Q: The target is an IPT/TIG domain-containing protein from Betaproteobacteria: MNFLKLRRVVWATLFVCGTAMAAPHASVPSVATVGRPVAVTGGGFNPGALISVRVTGPGDTVSMAAVVVAADGSLTHTLVVAQDGAHRVQLLLADGSAATPELLFQATR

The starting binder is a nanobody, numbered sequentially along its chain: QVKLEESGGGLVQAGRSLRLSCAASEHLSRIYIAGWFRQAPGKERESVAVIVISDGETSYADSVKGRFTISRDNAKKTLYLQMNSLKPEDTAVYYCAAVTSKYKPSYSWGQGTQVTVSS

The predicted pose of the binder on its target:
Amino acid sequence: MNFLKLRRVVWATLFVCGTAMAAPHASVPSVATVGRPVAVTGGGFNPGALISVRVTGPGDTVSMAAVVVAADGSLTHTLVVAQDGAHRVQLLLADGSAATPELLFQATR
Amino acid sequence: QVKLEESGGGLVQAGRSLRLSCAASEHLSRIYIAGWFRQAPGKERESVAVIVISDGETSYADSVKGRFTISRDNAKKTLYLQMNSLKPEDTAVYYCAAVTSKYKPSYSWGQGTQVTVSS
Repeated sequence: MNFLKLRRVVWATLFVCGTAMAAPHASVPSVATVGRPVAVTGGGFNPGALISVRVTGPGDTVSMAAVVVAADGSLTHTLVVAQDGAHRVQLLLADGSAATPELLFQATR
Repeated sequence: QVKLEESGGGLVQAGRSLRLSCAASEHLSRIYIAGWFRQAPGKERESVAVIVISDGETSYADSVKGRFTISRDNAKKTLYLQMNSLKPEDTAVYYCAAVTSKYKPSYSWGQGTQVTVSS
């Protein structure tokens, strides 16, 4: 029971039947090397869900990939960036909403 | 907005193969992500296979890995799902879907094609 909605009109506690499950979460190394693989990992997703991985880099460059969530609710996605500098990674549900908080990393040569 | 039309569904015996086709109204280079989804009665829609068009990278649901293959033919503007070693659990309506925007995953969906796998 640790759920906060941004809509501030009404507080509602949802009782979810079943086991206590972690909220969707993801991580990426905070520093990466240009041209080398960078692993985005996560868990707590619905098995079989499609997660889009949107990477925004220097100069507002954007790329998008997709990964199918594993049966255990985990995901792994490898990305390679071409530019040094700040990158933002957003994992998105099929409806376009954010699945997790935005991830940040710096790419260096 | 890309239009998608699935074909190739039907009734098939377990252990056999089937190939689904998805015709797109636009050249596939206009698509960033394409995929196949399925929905069985009483279950939520699940992703089956996806492909990133620019680099050909694929991802599959665990339940179909090694049996299903997504592919495309750019000249025919067509996506395929080759389904081998079919099981009764594969019975579902199969949908083709595509994302044409690199900024958000706004999917265009086909009408669906029924696949029924009998034992």

Where do they meet?

A: The site is a largely nonpolar surface of target strands, including L50, S52, R54, V62, M64 to V68 and L92, bordered by loops carrying A71 and A94 to G96. The nanobody covers it with its three CDR loops and some framework. All structures and outcomes here are unverified computational predictions, not measurements.

Q: What happens with the binder substitutions Y32L, V52D and V99L?

A: They are predicted to be tolerated, with no real gain, so the parent sequence stays. In CDR2, aspartate gives up valine's contact with target A65 and only grazes target M64. In CDR3, the longer L99 settles against that methionine, perhaps compensating. CDR1 position 32 makes no lasting contact either way.

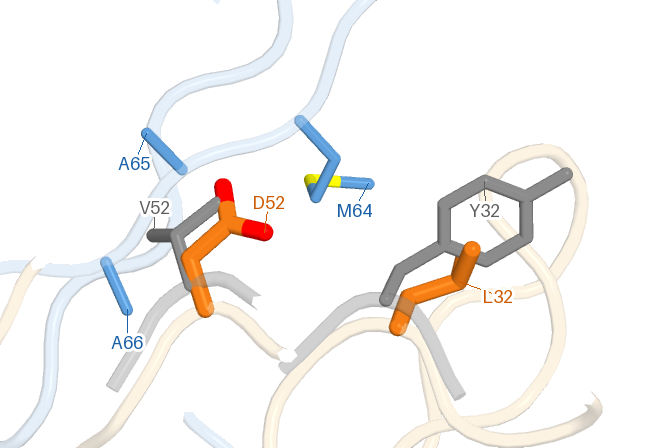
V52D and Y32L near target M64, A65 and A66, with old side chains gray, new ones orange and target residues blue. These views use one predicted model apiece and draw its polar contacts as dashes; a bond that most other predictions lack is treated as absent in the text.

Q: What about Y103F, P105D and Y107H in CDR3?

A: This mutant is predicted to be severely damaging. It has no reliable docked position. In the parent sequence, Y103 touches target V62, P105 lies against target S52, L92 and G96, and Y107 covers target L50. Putting charged or more polar groups on this greasy surface is a plausible cause.

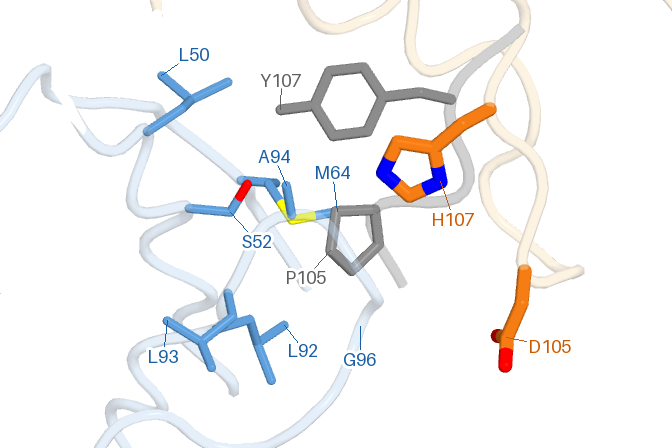
P105D and Y107H laid onto the earlier pose, near target L50, S52 and L92.

Q: And V99L, S106K and Y107F, also in CDR3?

A: The combination is predicted to be strongly advantageous and becomes the parent sequence. F107 keeps tyrosine's contact with target L50 and adds target A94, including a hydrogen bond between their backbones. Where serine had no partner, K106 reaches target D95, a suitable opposite charge. L99 only brushes target S52 and M64. A better seating of CDR3 against the target loop may explain the gain, though no substitution is isolated.

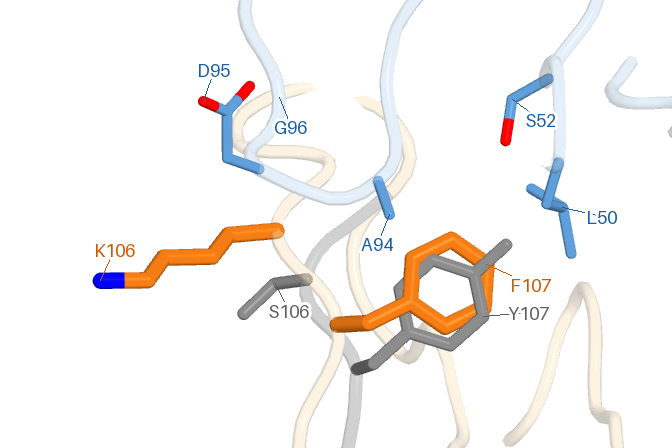
Y107F and S106K beside target L50, A94 and D95.

Q: How does Y32L with D55N fare?

A: It is predicted to be advantageous, and both substitutions carry forward. The contacts do not readily say why. Y32 had come to rest on target M64, which leucine merely skims, and CDR2 position 55 stays clear of the target. Elsewhere, binder E46 gains contact with target G48.

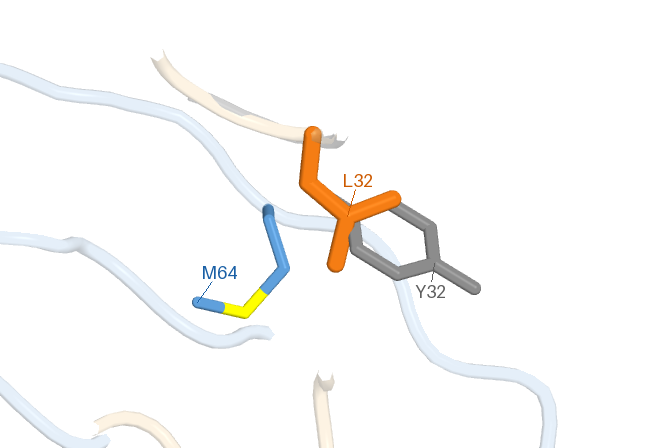
Y32L next to target M64.

Q: What comes of V50T, Y103D and P105G?

A: The prediction is heavily damaging, with no dependable binding pose. In CDR2, V50 lay against target L50, A66 and V68, and threonine brings a hydroxyl into that nonpolar pocket. Glycine removes the proline ring that met target L92 and G96, and may loosen CDR3. Y103 had only slight contact with target R54 and V62.

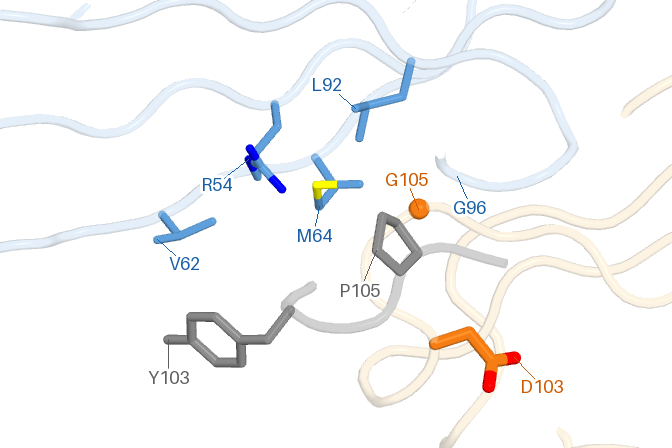
P105G and Y103D with target R54, V62, L92 and G96.

Q: What do S101D, K102P and F107W do?

A: Together they are predicted to be damaging. The bulkier W107 still covers target L50 and hydrogen-bonds to target A94, but loses the close fit and backbone pairing with that alanine. Binder K106 also leaves target D95. P102 keeps most of lysine's contacts and position 101 has none, so the disturbed end of CDR3 is a reasonable suspect.

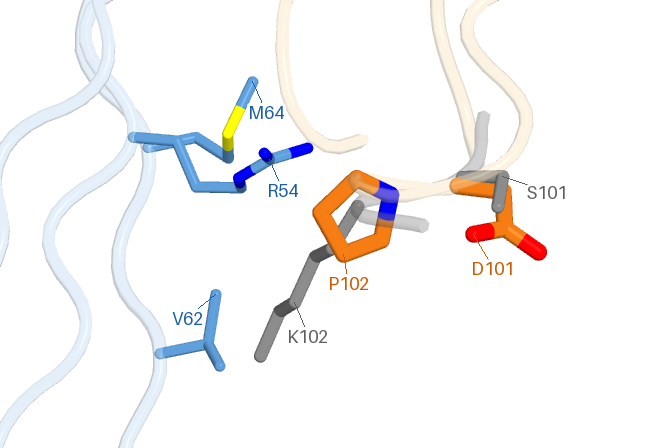
K102P and S101D near target R54, V62 and M64.

Q: And L32A, V52N and F107M?

A: These are predicted to be very damaging. Flexible M107 only grazes target L50 and A94, without phenylalanine's backbone hydrogen bond, and binder K106 loses target D95. N52 gives up target A65, while position 32 remains marginal. Methionine seems a poor replacement for a flat ring, although the other substitutions may contribute.

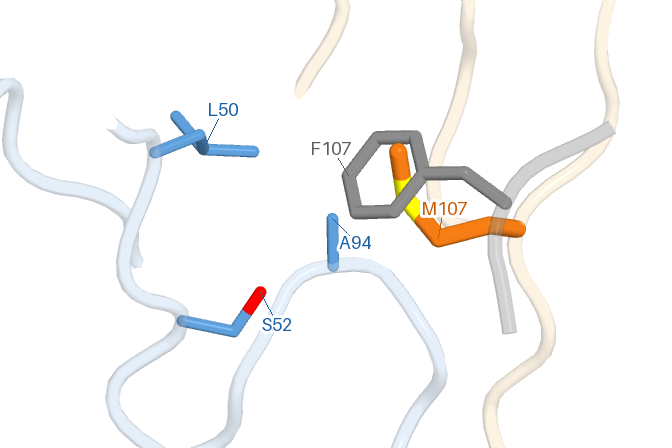
F107M beside target L50, S52 and A94.

Q: How about V52Y with L99R?

A: The pair is predicted to be severely damaging. No convincing complex forms. Tyrosine may be too large where valine met target A65, and arginine brings a long, charged side chain where leucine lightly touched target S52 and M64.

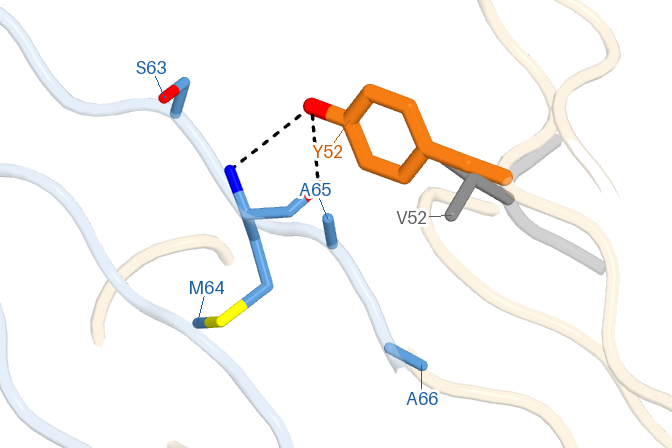
V52Y near target S63, M64, A65 and A66.

Q: What is the outcome of K102N, Y103F and P105D?

A: A strongly damaging effect is predicted. The nanobody shifts on the target. N102 loses lysine's hold on target R54, V62 and M64, and F103 has no stable partner. D105 abandons target L92 and G96 and just reaches target R54. Even framework F37 leaves target L50, suggesting that this part of CDR3 helps position the whole binder.

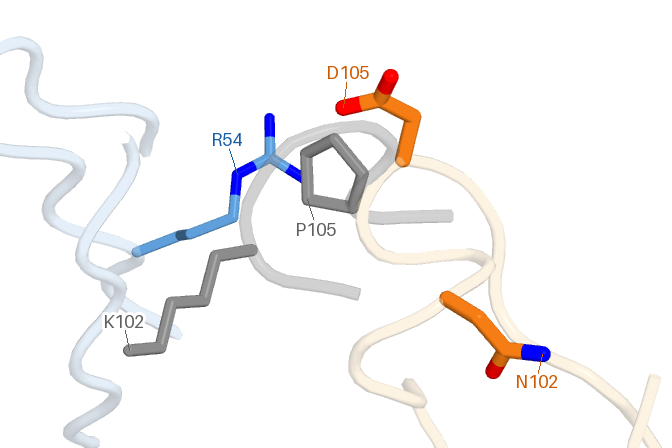
P105D and K102N near target R54, with the old binder laid onto the new pose.

Q: What about V50M, S59V and F107Y?

A: This mutant is predicted to be highly damaging. In CDR2, M50 keeps target L50 but loses target A66 and V68. V59 still touches target V67 and V68, but lacks serine's hydroxyl for bonding to the V68 backbone. Y107 retains phenylalanine's contacts and adds a hydrogen bond to target S52, so the contacts point more toward CDR2.

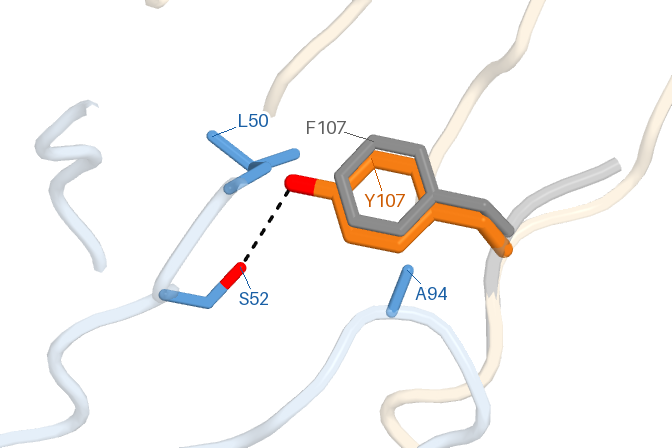
F107Y with target L50, S52 and A94.

Q: And I33T with K102W?

A: The two are predicted to be very damaging, leaving the binder without a credible pose. In CDR1, I33 lay across target M64 and A66, and threonine offers less nonpolar surface. Tryptophan may crowd target V62 and M64, and it removes lysine's hydrogen bond to the V62 backbone.

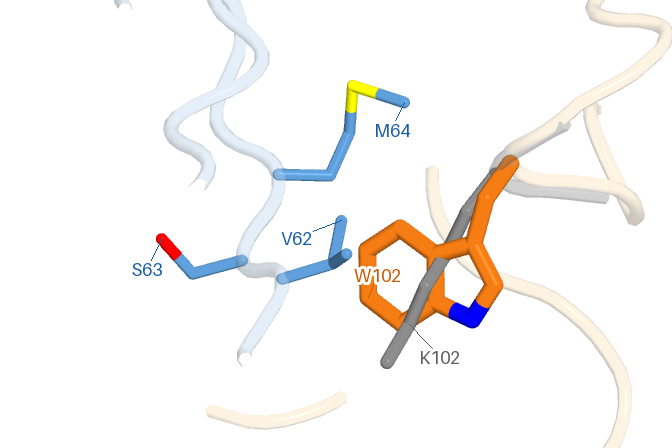
K102W beside target V62, S63 and M64.

Q: What do E57D, S59D and K102P give?

A: They are predicted to be advantageous, and this mutant becomes the parent sequence. Like serine, D59 touches target V67 and V68 and hydrogen-bonds to the V68 backbone. CDR2 position 57 stays out of contact. P102 loses lysine's bond to the target V62 backbone but still rests against target V62 and M64, with its own backbone bonded to target R54. Proline may stiffen CDR3 helpfully, but it also appeared in a damaging mutant, so the credit is uncertain.

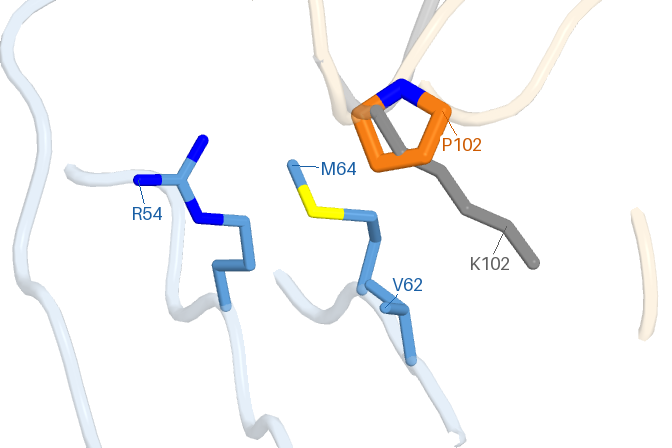
K102P against target R54, V62 and M64.

Q: How do I33Y, V50M and L99V fare?

A: They are predicted to be severely damaging. The binder finds no trustworthy placement. I33 fitted against target M64 and A66, and V50 against target L50 and A66, so larger side chains may hold the surfaces apart. L99V shortens a residue with only light contacts and restores the starting valine.

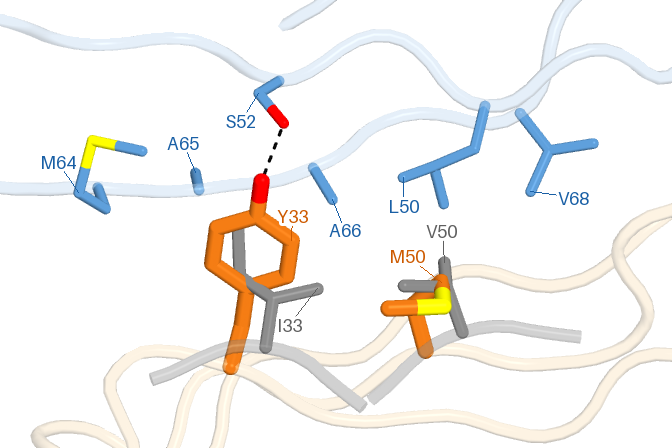
I33Y and V50M near target L50, M64, A66 and V68.

Q: What about D59E, P102H and K106R?

A: The predicted effect is strongly damaging, and docking becomes unreliable. Glutamate may overshoot aspartate's hydrogen bond to the target V68 backbone. Histidine replaces the compact proline against target V62 and M64, and arginine changes the shape presented to target D95. Any of these could be responsible.

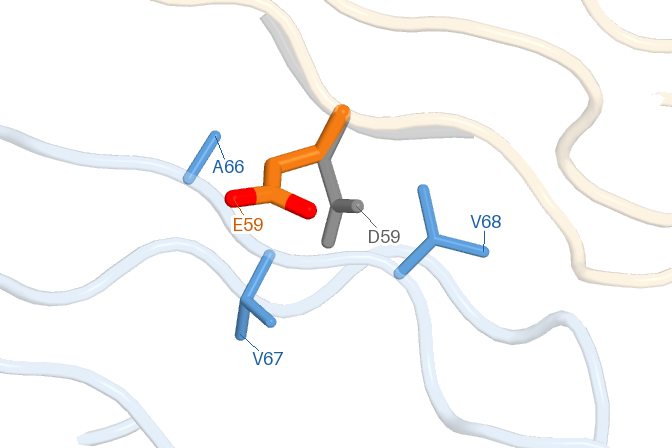
D59E laid onto the earlier pose, beside target A66, V67 and V68.

Q: And P102E with P105E?

A: This pair is predicted to be damaging. Neither glutamate keeps a lasting contact, whereas the prolines engaged target R54, V62, M64, L92 and G96. Framework S47 also loses its hydrogen bonds to the backbone of target G48 and L50. Flexible, charged side chains probably suit these mostly nonpolar spots poorly.

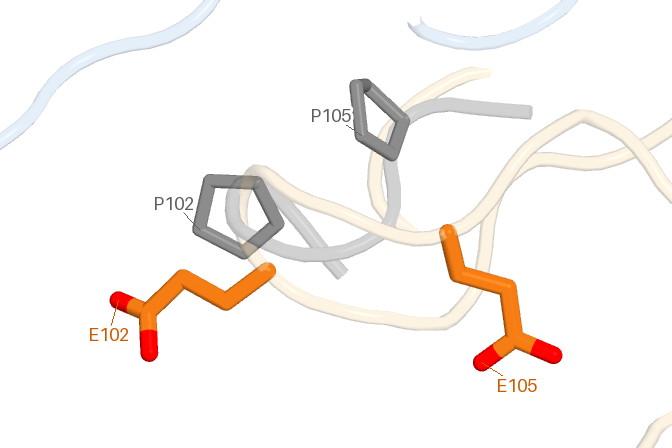
P105E and P102E, with the old binder laid onto the new pose and no target residue close enough to draw.

Q: What happens with K106Y and F107D?

A: Heavily damaging is the prediction. The pose moves and both positions disengage. Tyrosine lacks lysine's charge for target D95, while aspartate cannot replace a ring against target L50 and A94 and might be repelled by target D95. Binder P105 loses target L92 as well.

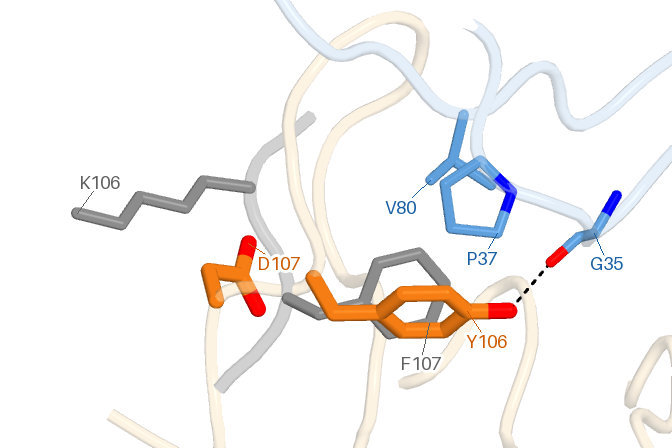
K106Y and F107D near target G35, P37 and V80, with the old binder laid onto the new pose.

Q: How about R30S, A34M and D59S?

A: These are predicted to be tolerated, and the parent sequence is kept. CDR1 positions 30 and 34 make no persistent contact before or after. S59 fits less closely against target V68 than aspartate, but still touches target V67 and bonds to the V68 backbone. A short polar side chain seems to matter more here than charge.

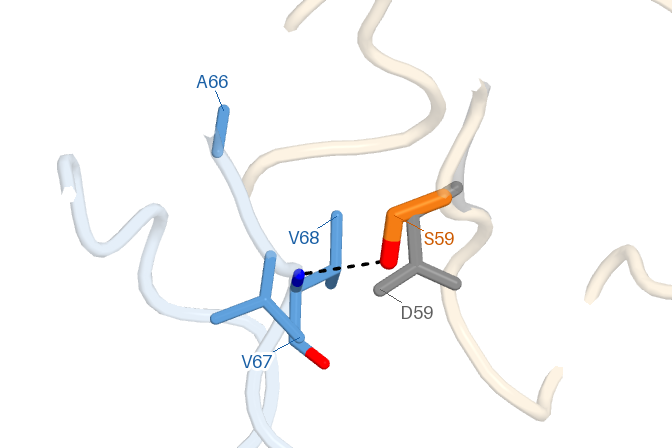
D59S beside target A66, V67 and V68.

Q: And L32I, Y103E and P105F?

A: The mutant is predicted to be tolerated, with too little change to replace the parent sequence. F105 keeps proline's contacts with target L92 and G96 and extends to target S52 and M64, which I32 now meets more firmly too. Those gains may be offset as E103 leaves target V62, binder K106 leaves target D95, and binder F107 loses its backbone bond to target A94.

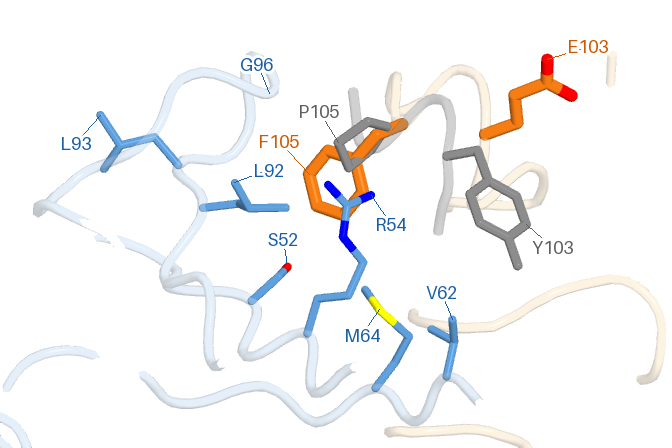
P105F and Y103E near target S52, V62, M64, L92 and G96.

Q: Which design is best overall?

A: The one carrying Y32L, D55N, E57D, S59D, V99L, K102P, S106K and Y107F is predicted to be far better than the start, with a confidently modelled interface. Its sequence is: QVKLEESGGGLVQAGRSLRLSCAASEHLSRILIAGWFRQAPGKERESVAVIVISNGDTDYADSVKGRFTISRDNAKKTLYLQMNSLKPEDTAVYYCAALTSPYKPKFSWGQGTQVTVSS

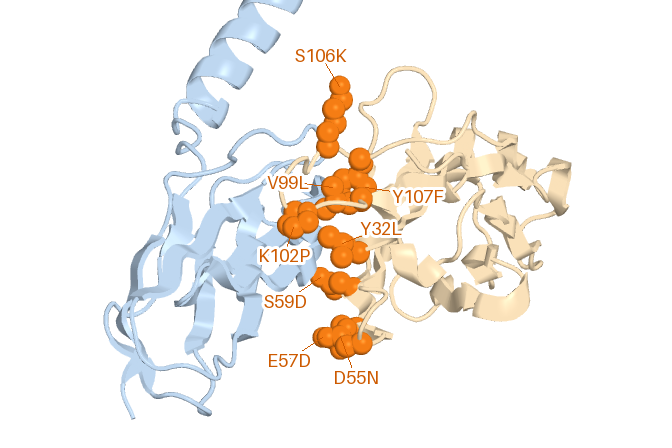
The final complex, with the target pale blue, the binder pale orange and side chains that differ from the start as orange spheres.

Q: What does this target want from a binder?

A: The predictions favor a close nonpolar fit edged with hydrogen bonds to the target backbone. Compact binder residues I33, V50 and V52 cover target L50 and M64 to A66, helped by framework F37. Binder position 59 favors serine or aspartate to bond with target V68, while framework S47 and D62 bond to the backbone around target G48 and A71.

In CDR3, the predictions favor proline at 102 against target V62 and M64, though lysine also fits, and proline or phenylalanine at 105 over target L92. Lysine at 106 faces target D95, and phenylalanine at 107 spans target L50 and A94. Binder positions 30, 32, 34 and 103 look more permissive.

Since substitutions came in groups, the warnings are inferences. The predictions argue against enlarging binder residues 33, 50 or 52, making 33 or 50 polar, placing an acid or glycine at 105, and removing the aromatic ring at 107.